Client: The target is a nuclear transport factor 2 family protein from Alphaproteobacteria.

Target sequence: MDAEAVFRIEHACARLIRHYANLNDAGRWEDVADLYTEDAIFCRPSAPDEEIHGRAAILSSFLARPGRMTCHLVTNIVVDVASDREAAAFSRIVLYQADPAPDGPVARHTLAQPLIGTFTDRLVLLKAGWRFSERRGSLTIR

Starting nanobody, numbered sequentially: QVQLVESGGGLVQAEGSLRLSCLVSGDFSSIAIMGWYRQAPGKQREFVARIEPYGGKFYADSVRGRFTISKDNSKKTLYLQMGSLQPEDTAVYYCRLTSFRSYWGQGTQVTVSS

The predicted pose of the binder on its target:
Amino acid sequence: MDAEAVFRIEHACARLIRHYANLNDAGRWEDVADLYTEDAIFCRPSAPDEEIHGRAAILSSFLARPGRMTCHLVTNIVVDVASDREAAAFSRIVLYQADPAPDGPVARHTLAQPLIGTFTDRLVLLKAGWRFSERRGSLTIR
Amino acid sequence: QVQLVESGGGLVQAEGSLRLSCLVSGDFSSIAIMGWYRQAPGKQREFVARIEPYGGKFYADSVRGRFTISKDNSKKTLYLQMGSLQPEDTAVYYCRLTSFRSYWGQGTQVTVSS
Repeated sequence: MDAEAVFRIEHACARLIRHYANLNDAGRWEDVADLYTEDAIFCRPSAPDEEIHGRAAILSSFLARPGRMTCHLVTNIVVDVASDREAAAFSRIVLYQADPAPDGPVARHTLAQPLIGTFTDRLVLLKAGWRFSERRGSLTIR
Repeated sequence: QVQLVESGGGLVQAEGSLRLSCLVSGDFSSIAIMGWYRQAPGKQREFVARIEPYGGKFYADSVRGRFTISKDNSKKTLYLQMGSLQPEDTAVYYCRLTSFRSYWGQGTQVTVSS
């Protein structure tokens, strides 16, 4: 595979990872779930040994989350390209959370101490674009 | 094509030690989770330990402090050093690699006699 094709795939996968975080922070749970393949596996960073199988079960896990304001800062994204249709990725997440403010979009509560975690991902190219076939979270620093 | 071959199992007395090895062959991404699982008779396969890309190590509560996971990239080998073994550690131990696909070894038996 030539270098330009590798660069395009790396960019597309990194964009997907960043877009996921933005959709997550927006609470757009159906859009987040649509970034997974139908038979995908998700492991929550808080329960990394528990595999959630399938897009529907993954969406249900998102809908069960307590209502909080979140900001996921995604960094240290590394994408390893296997082919024009398969990639693996690693990223670090810094997550800030706060309870919703009753009187505006800016949180009025003290931010909780941030969570530092990782995602190890498998990505595949489908007709609709790149999707997560696996997204495995873990917490590094609490 | 990735293949995993476990070795180092056997019979050991309680409080003894064993070192399991998992030789990985074939091409796989450096962005891979490697780990150990175990299955005792009549029980579900359970997590033991894993190494994430870039070195993060995680252990099940039941083995923390007694088992150490490590890898040698030059030898393509994953290790599990098991110390202070107890009869409850008796199981078939499986190596797992999750990369572009998830791969399992065939397992190695560890039997801890009291």

Consultant: Every structure and binding outcome here is a prediction from a modeled interface, not a measurement.

Client: What does P53Q do in the nanobody's CDR2 loop?

Consultant: Predicted affinity falls sharply. Pro53 rests against the target's Phe90 and Thr120, whereas the glutamine mutant has no reliable modeled placement. A flexible polar side chain probably replaces that compact ring poorly.

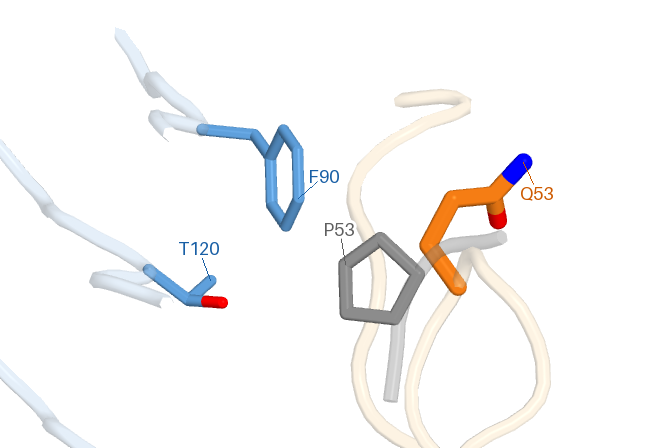
P53Q beside target Phe90 and Thr120, with the old side chain gray, the new one orange and target residues blue. Dashes in these pictures mark polar contacts in a single prediction; the description keeps to bonds found in a majority of the models.

Client: And T98A, in CDR3?

Consultant: It is predicted to be harmful. Thr98 only grazes target Glu134 and Arg136, yet with alanine the docking becomes uncertain. Such light contacts do little to explain the loss.

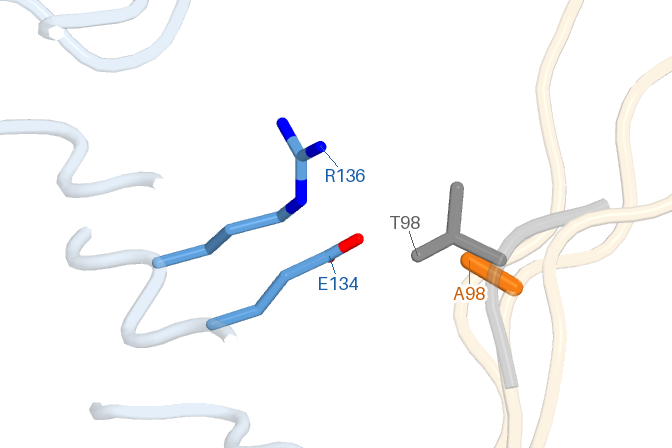
T98A near target Glu134 and Arg136.

Client: What about S29G, in CDR1?

Consultant: Computed binding is about unchanged. Ser29's hydrogen bond to target Asp80 disappears, but the backbone of binder Ile31 gains one to the same residue, which may compensate. The starting design remains the template for further mutations.

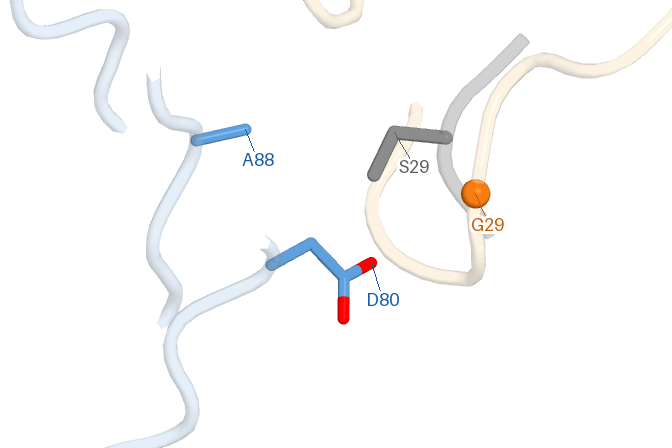
S29G with target Asp80 and Ala88.

Client: How does R50L fare in CDR2?

Consultant: This mutant is predicted to bind far worse. Arg50 lies against target Pro48 and forms a salt bridge with Asp49 in the same loop. Leucine cannot pair with that charge, and no convincing complex emerges.

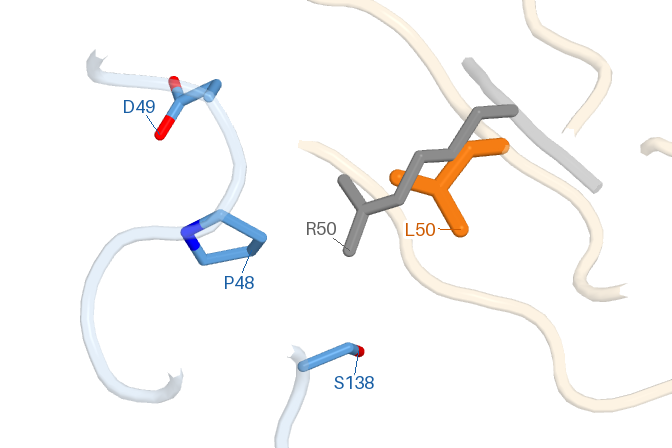
R50L with target Pro48, Asp49 and Ser138.

Client: And an aromatic ring there, R50Y?

Consultant: Computed binding goes down. Tyrosine merely brushes target Pro48, Gly137 and Ser138, and the Asp49 bridge is gone. Elsewhere, binder Glu52 gains packing against target Thr118, while binder Arg101 loses its salt bridge to target Glu86.

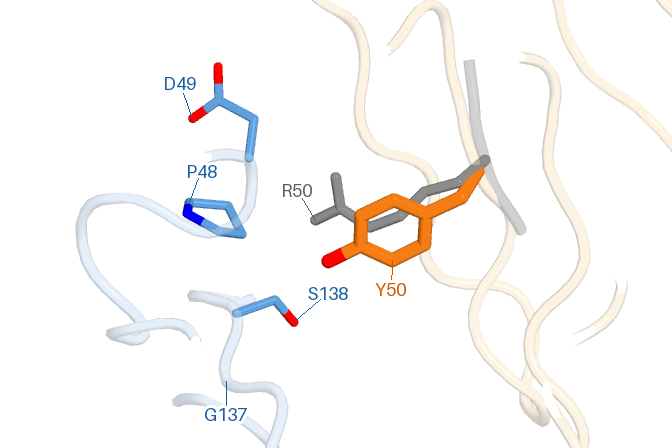
R50Y among target Pro48, Asp49, Gly137 and Ser138.

Client: What about the smaller R50V?

Consultant: It is computed to be strongly unfavorable. Valine has neither arginine's reach nor its charge, and the mutant cannot be placed with confidence. All three replacements remove the positive charge, suggesting that pairing with target Asp49 matters.

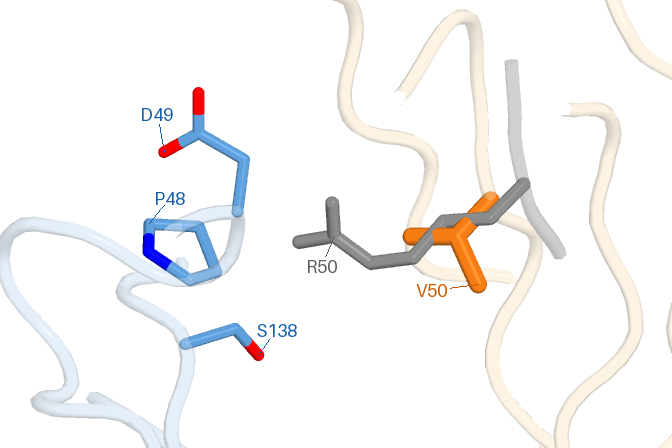
R50V beside target Pro48, Asp49 and Ser138.

Client: Back in CDR1, what does S29R do?

Consultant: Predicted affinity falls. Arginine skims target Asp80 and Val81, losing serine's hydrogen bond without forming a salt bridge. Unlike glycine, it brings no compensating backbone bond, which may account for the difference.

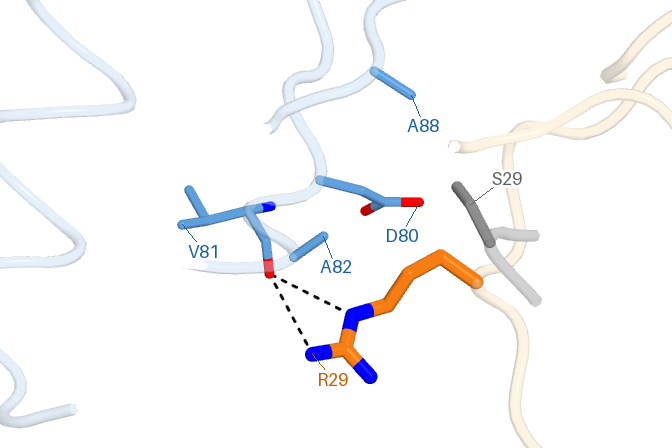
S29R near target Asp80, Val81, Ala82 and Ala88.

Client: And E52G, in CDR2?

Consultant: That mutation is predicted to be very harmful. Glu52 hydrogen-bonds to target Thr118 and Ser138, and without it the binding arrangement is uncertain. Glycine has no side chain to meet those hydroxyls and may also loosen the loop.

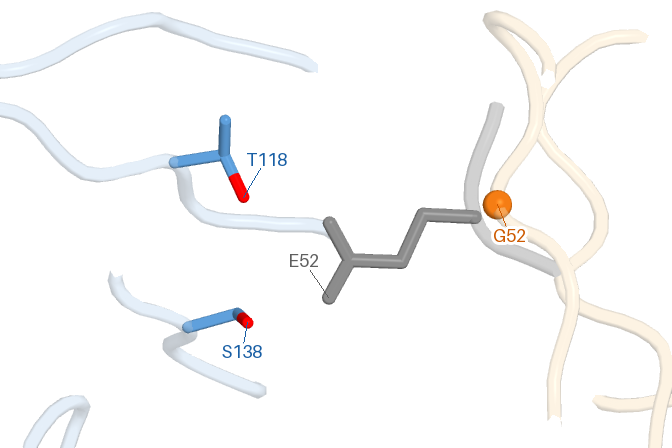
E52G laid onto the template's pose, with target Thr118 and Ser138.

Client: What happens with F100L, in CDR3?

Consultant: Predicted affinity rises, and this mutant becomes the template. Phe100 covers target Ala82, Ala87 and Ala88, with a backbone hydrogen bond to target Arg122. Leucine keeps that bond and the packing on Ala82 and Ala87. It may fit these small residues more comfortably, even though binder Arg101 now sits near the similarly charged Arg122.

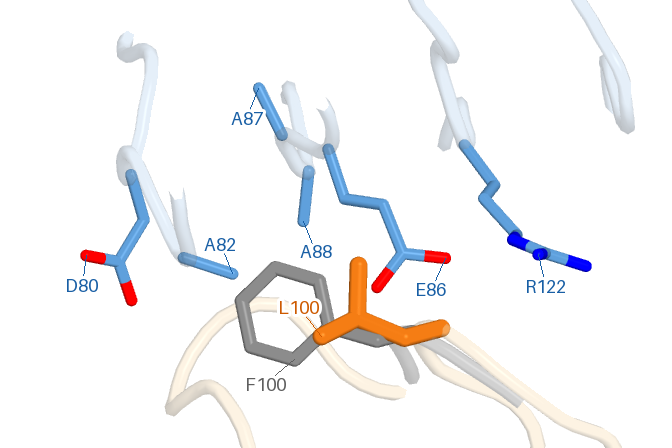
F100L with target Ala82, Ala87, Ala88 and Arg122.

Client: How about S30N, in CDR1?

Consultant: It is predicted to be harmless, with no clear gain, so the template keeps serine. Both side chains make only glancing contact with target Asp80.

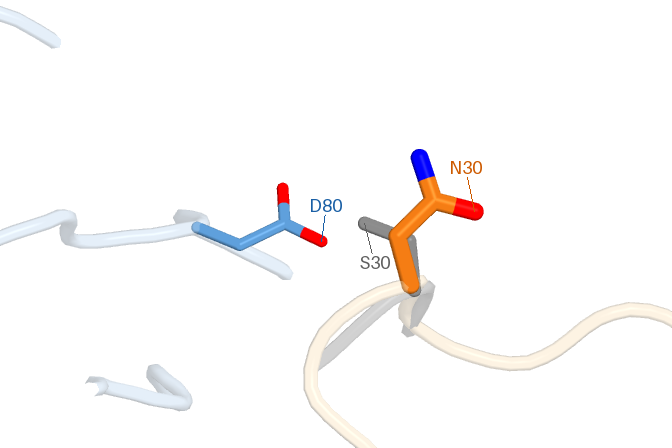
S30N beside target Asp80.

Client: What if I31T in CDR1 comes with R96H and S99D in CDR3?

Consultant: Computed binding goes down steeply. In the template, Ile31 nestles among target Val78, Asp80, Ala88, Ala89 and Phe90. Binder Arg96 bridges to target Glu51, though close to target Arg136, and binder Ser99 lightly touches target Arg122. The mutant has no dependable pose. Lost hydrophobic bulk or lost charge pairing could be responsible, but no single mutation can be blamed.

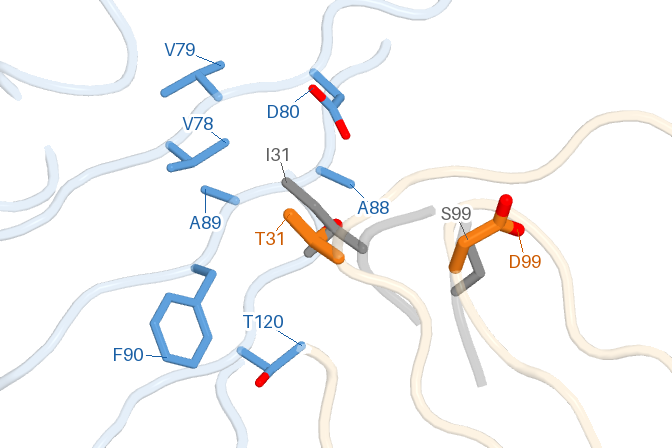
I31T and S99D, with target residues including Val78, Asp80, Ala88 and Phe90.

Client: And F28Y in CDR1, together with G56E and F58K in CDR2?

Consultant: The combination is computed to be favorable, and all three enter the template. Position 28 has no stable target contact before or after. Where glycine made no lasting contact, Glu56 forms a salt bridge with target Arg92 and both packs against and hydrogen-bonds to target Thr140. Phe58 only skimmed target Ser138 and Leu139, whereas Lys58 hydrogen-bonds to the Leu139 backbone. The new polar contacts plausibly outweigh binder Glu52's lost bond to target Thr118, though the credit cannot be divided.

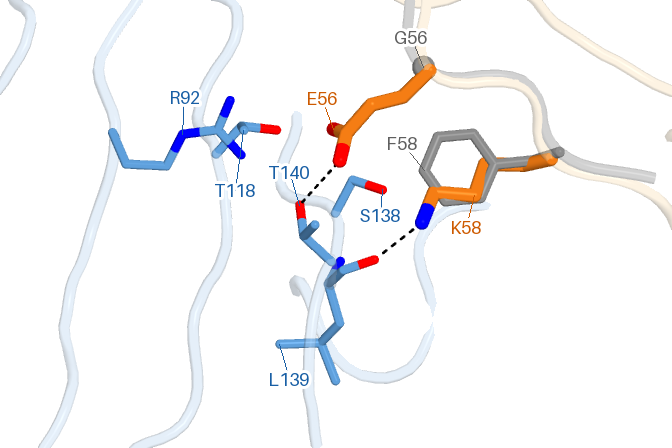
G56E and F58K with target Arg92, Thr118, Ser138, Leu139 and Thr140.

Client: What does L100E do in CDR3?

Consultant: The mutant is predicted to bind much worse. In this template, Leu100 contacts target Ala82, Ala87 and Ala88. Glutamate lies against target Ala82 and Glu86 instead, and the backbone bond to target Arg122 goes. Binder Ile33 and Thr98 also lose their packing on target Arg136, as does binder Arg50 on target Pro48. A negative charge probably suits neither the alanine patch nor its acidic neighbor.

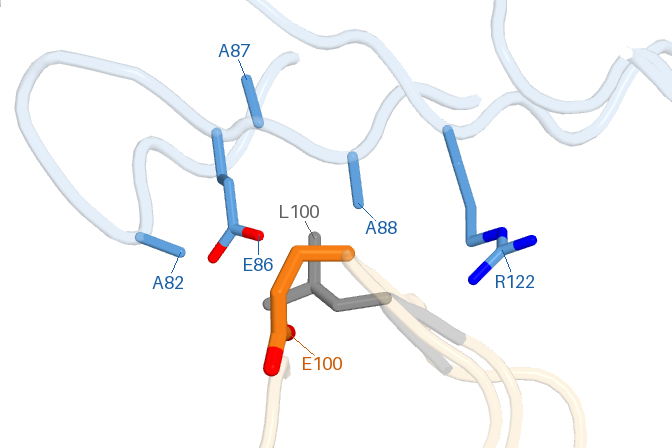
L100E with target Ala82, Glu86, Ala87, Ala88 and Arg122.

Client: And leucine's isomer, L100I?

Consultant: Predicted affinity falls. Isoleucine retains the alanine contacts and the backbone bond, and also meets target Glu86, so the contacts don't explain the drop. Branching closer to the backbone may be awkward here.

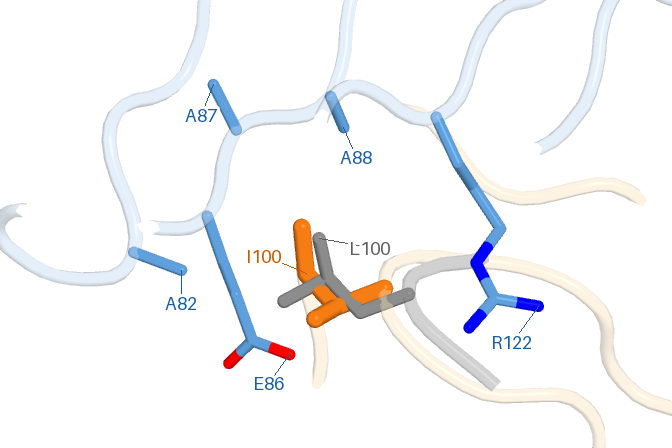
L100I beside target Ala82, Glu86, Ala87, Ala88 and Arg122.

Client: Next door, what about R101W?

Consultant: It is computed to be highly unfavorable. Arg101's salt bridge with target Glu86 gives way to faint tryptophan contacts with target Glu86 and Arg122. The bridge apparently matters more than relieving any repulsion from Arg122.

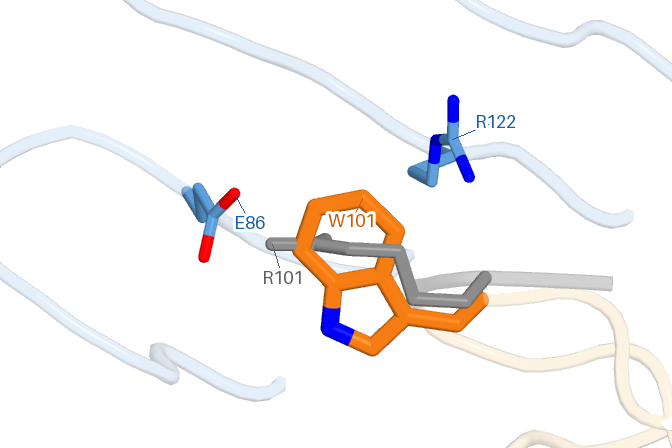
R101W near target Glu86 and Arg122.

Client: How does I33V fare in CDR1?

Consultant: Computed binding goes down a long way. Ile33 spans target Thr120 and Arg136, while valine, one carbon smaller, reaches only Thr120. Binder Arg96 loses its bridge to target Glu51, and binder Arg50 and Thr98 lose packing on target Pro48 and Arg136, respectively. Hydrogen bonds appear from the binder's Ser30 backbone to target Asp80 and from binder Glu52 to target Thr118. These scattered changes suggest that Ile33 helps seat the whole interface.

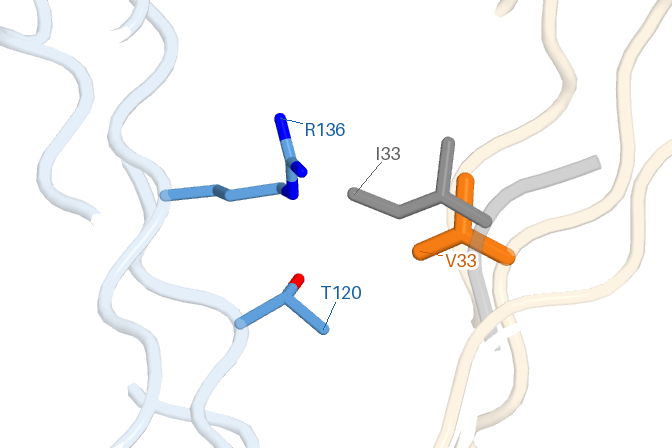
I33V with target Thr120 and Arg136.

Client: And P53F, in CDR2?

Consultant: It is predicted to be severely harmful. Phenylalanine keeps proline's contact with target Phe90 but loses target Thr120. Since glutamine also fares badly, proline's compact shape or backbone restraint seems more important than hydrophobicity alone.

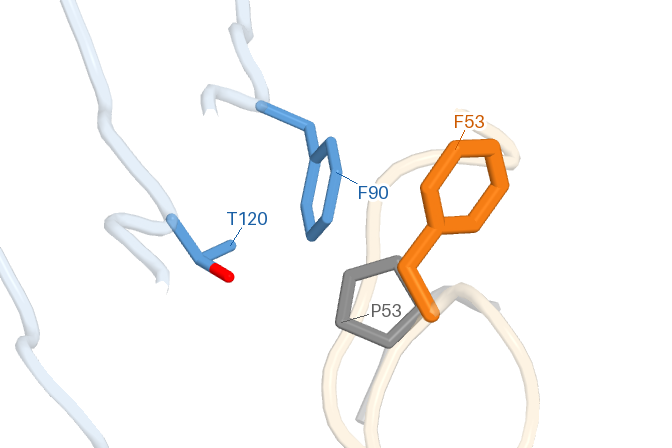
P53F beside target Phe90 and Thr120.

Client: What does T98I do in CDR3?

Consultant: It is predicted to be helpful and joins the template. Both threonine and isoleucine lean on target Arg136, so no new partner explains the gain. More nonpolar bulk against the arginine's hydrocarbon stem may help, consistent with the loss on shrinking to alanine.

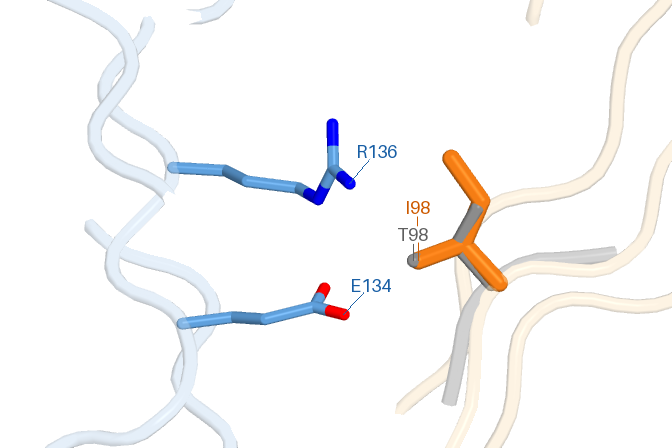
T98I near target Glu134 and Arg136.

Client: Which design comes out best overall?

Consultant: The one carrying F28Y, G56E, F58K, T98I and F100L. It is predicted to bind far better than the start, with moderate confidence in its modeled interface.

Final sequence: QVQLVESGGGLVQAEGSLRLSCLVSGDYSSIAIMGWYRQAPGKQREFVARIEPYGEKKYADSVRGRFTISKDNSKKTLYLQMGSLQPEDTAVYYCRLISLRSYWGQGTQVTVSS

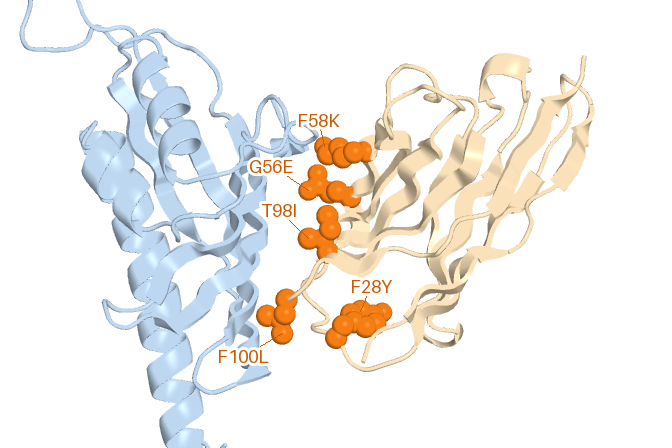
The final complex, with the target pale blue, the binder pale orange and side chains that differ from the start as orange spheres.

Client: So what does this target want from a binder?

Consultant: The predictions favor closely fitted nonpolar side chains on the target's strands: binder Ile31 on the patch around Val78 and Phe90, Ile33 across Thr120 and Arg136, Pro53 and Tyr54 on Phe90, Ile98 on Arg136, and Leu100 on the alanines.

They also favor salt bridges from binder Arg50, Arg96 and Arg101 to target Asp49, Glu51 and Glu86, respectively, and hydrogen bonds from binder Glu52, Glu56 and Lys58 to target Ser138, Thr140 and the Leu139 backbone. Positions 31, 56, 58 and 96 change only in groups, so their individual importance is less certain, and Glu56's bridge to target Arg92 is absent from the final model.

Binder positions 29 and 30 tolerate glycine and asparagine, respectively, though arginine at 29 is disfavored. Above all, the predictions argue against giving up Arg50, Glu52 or Arg101, replacing Pro53, shrinking positions 33 or 98, and putting an acidic or beta-branched side chain at 100.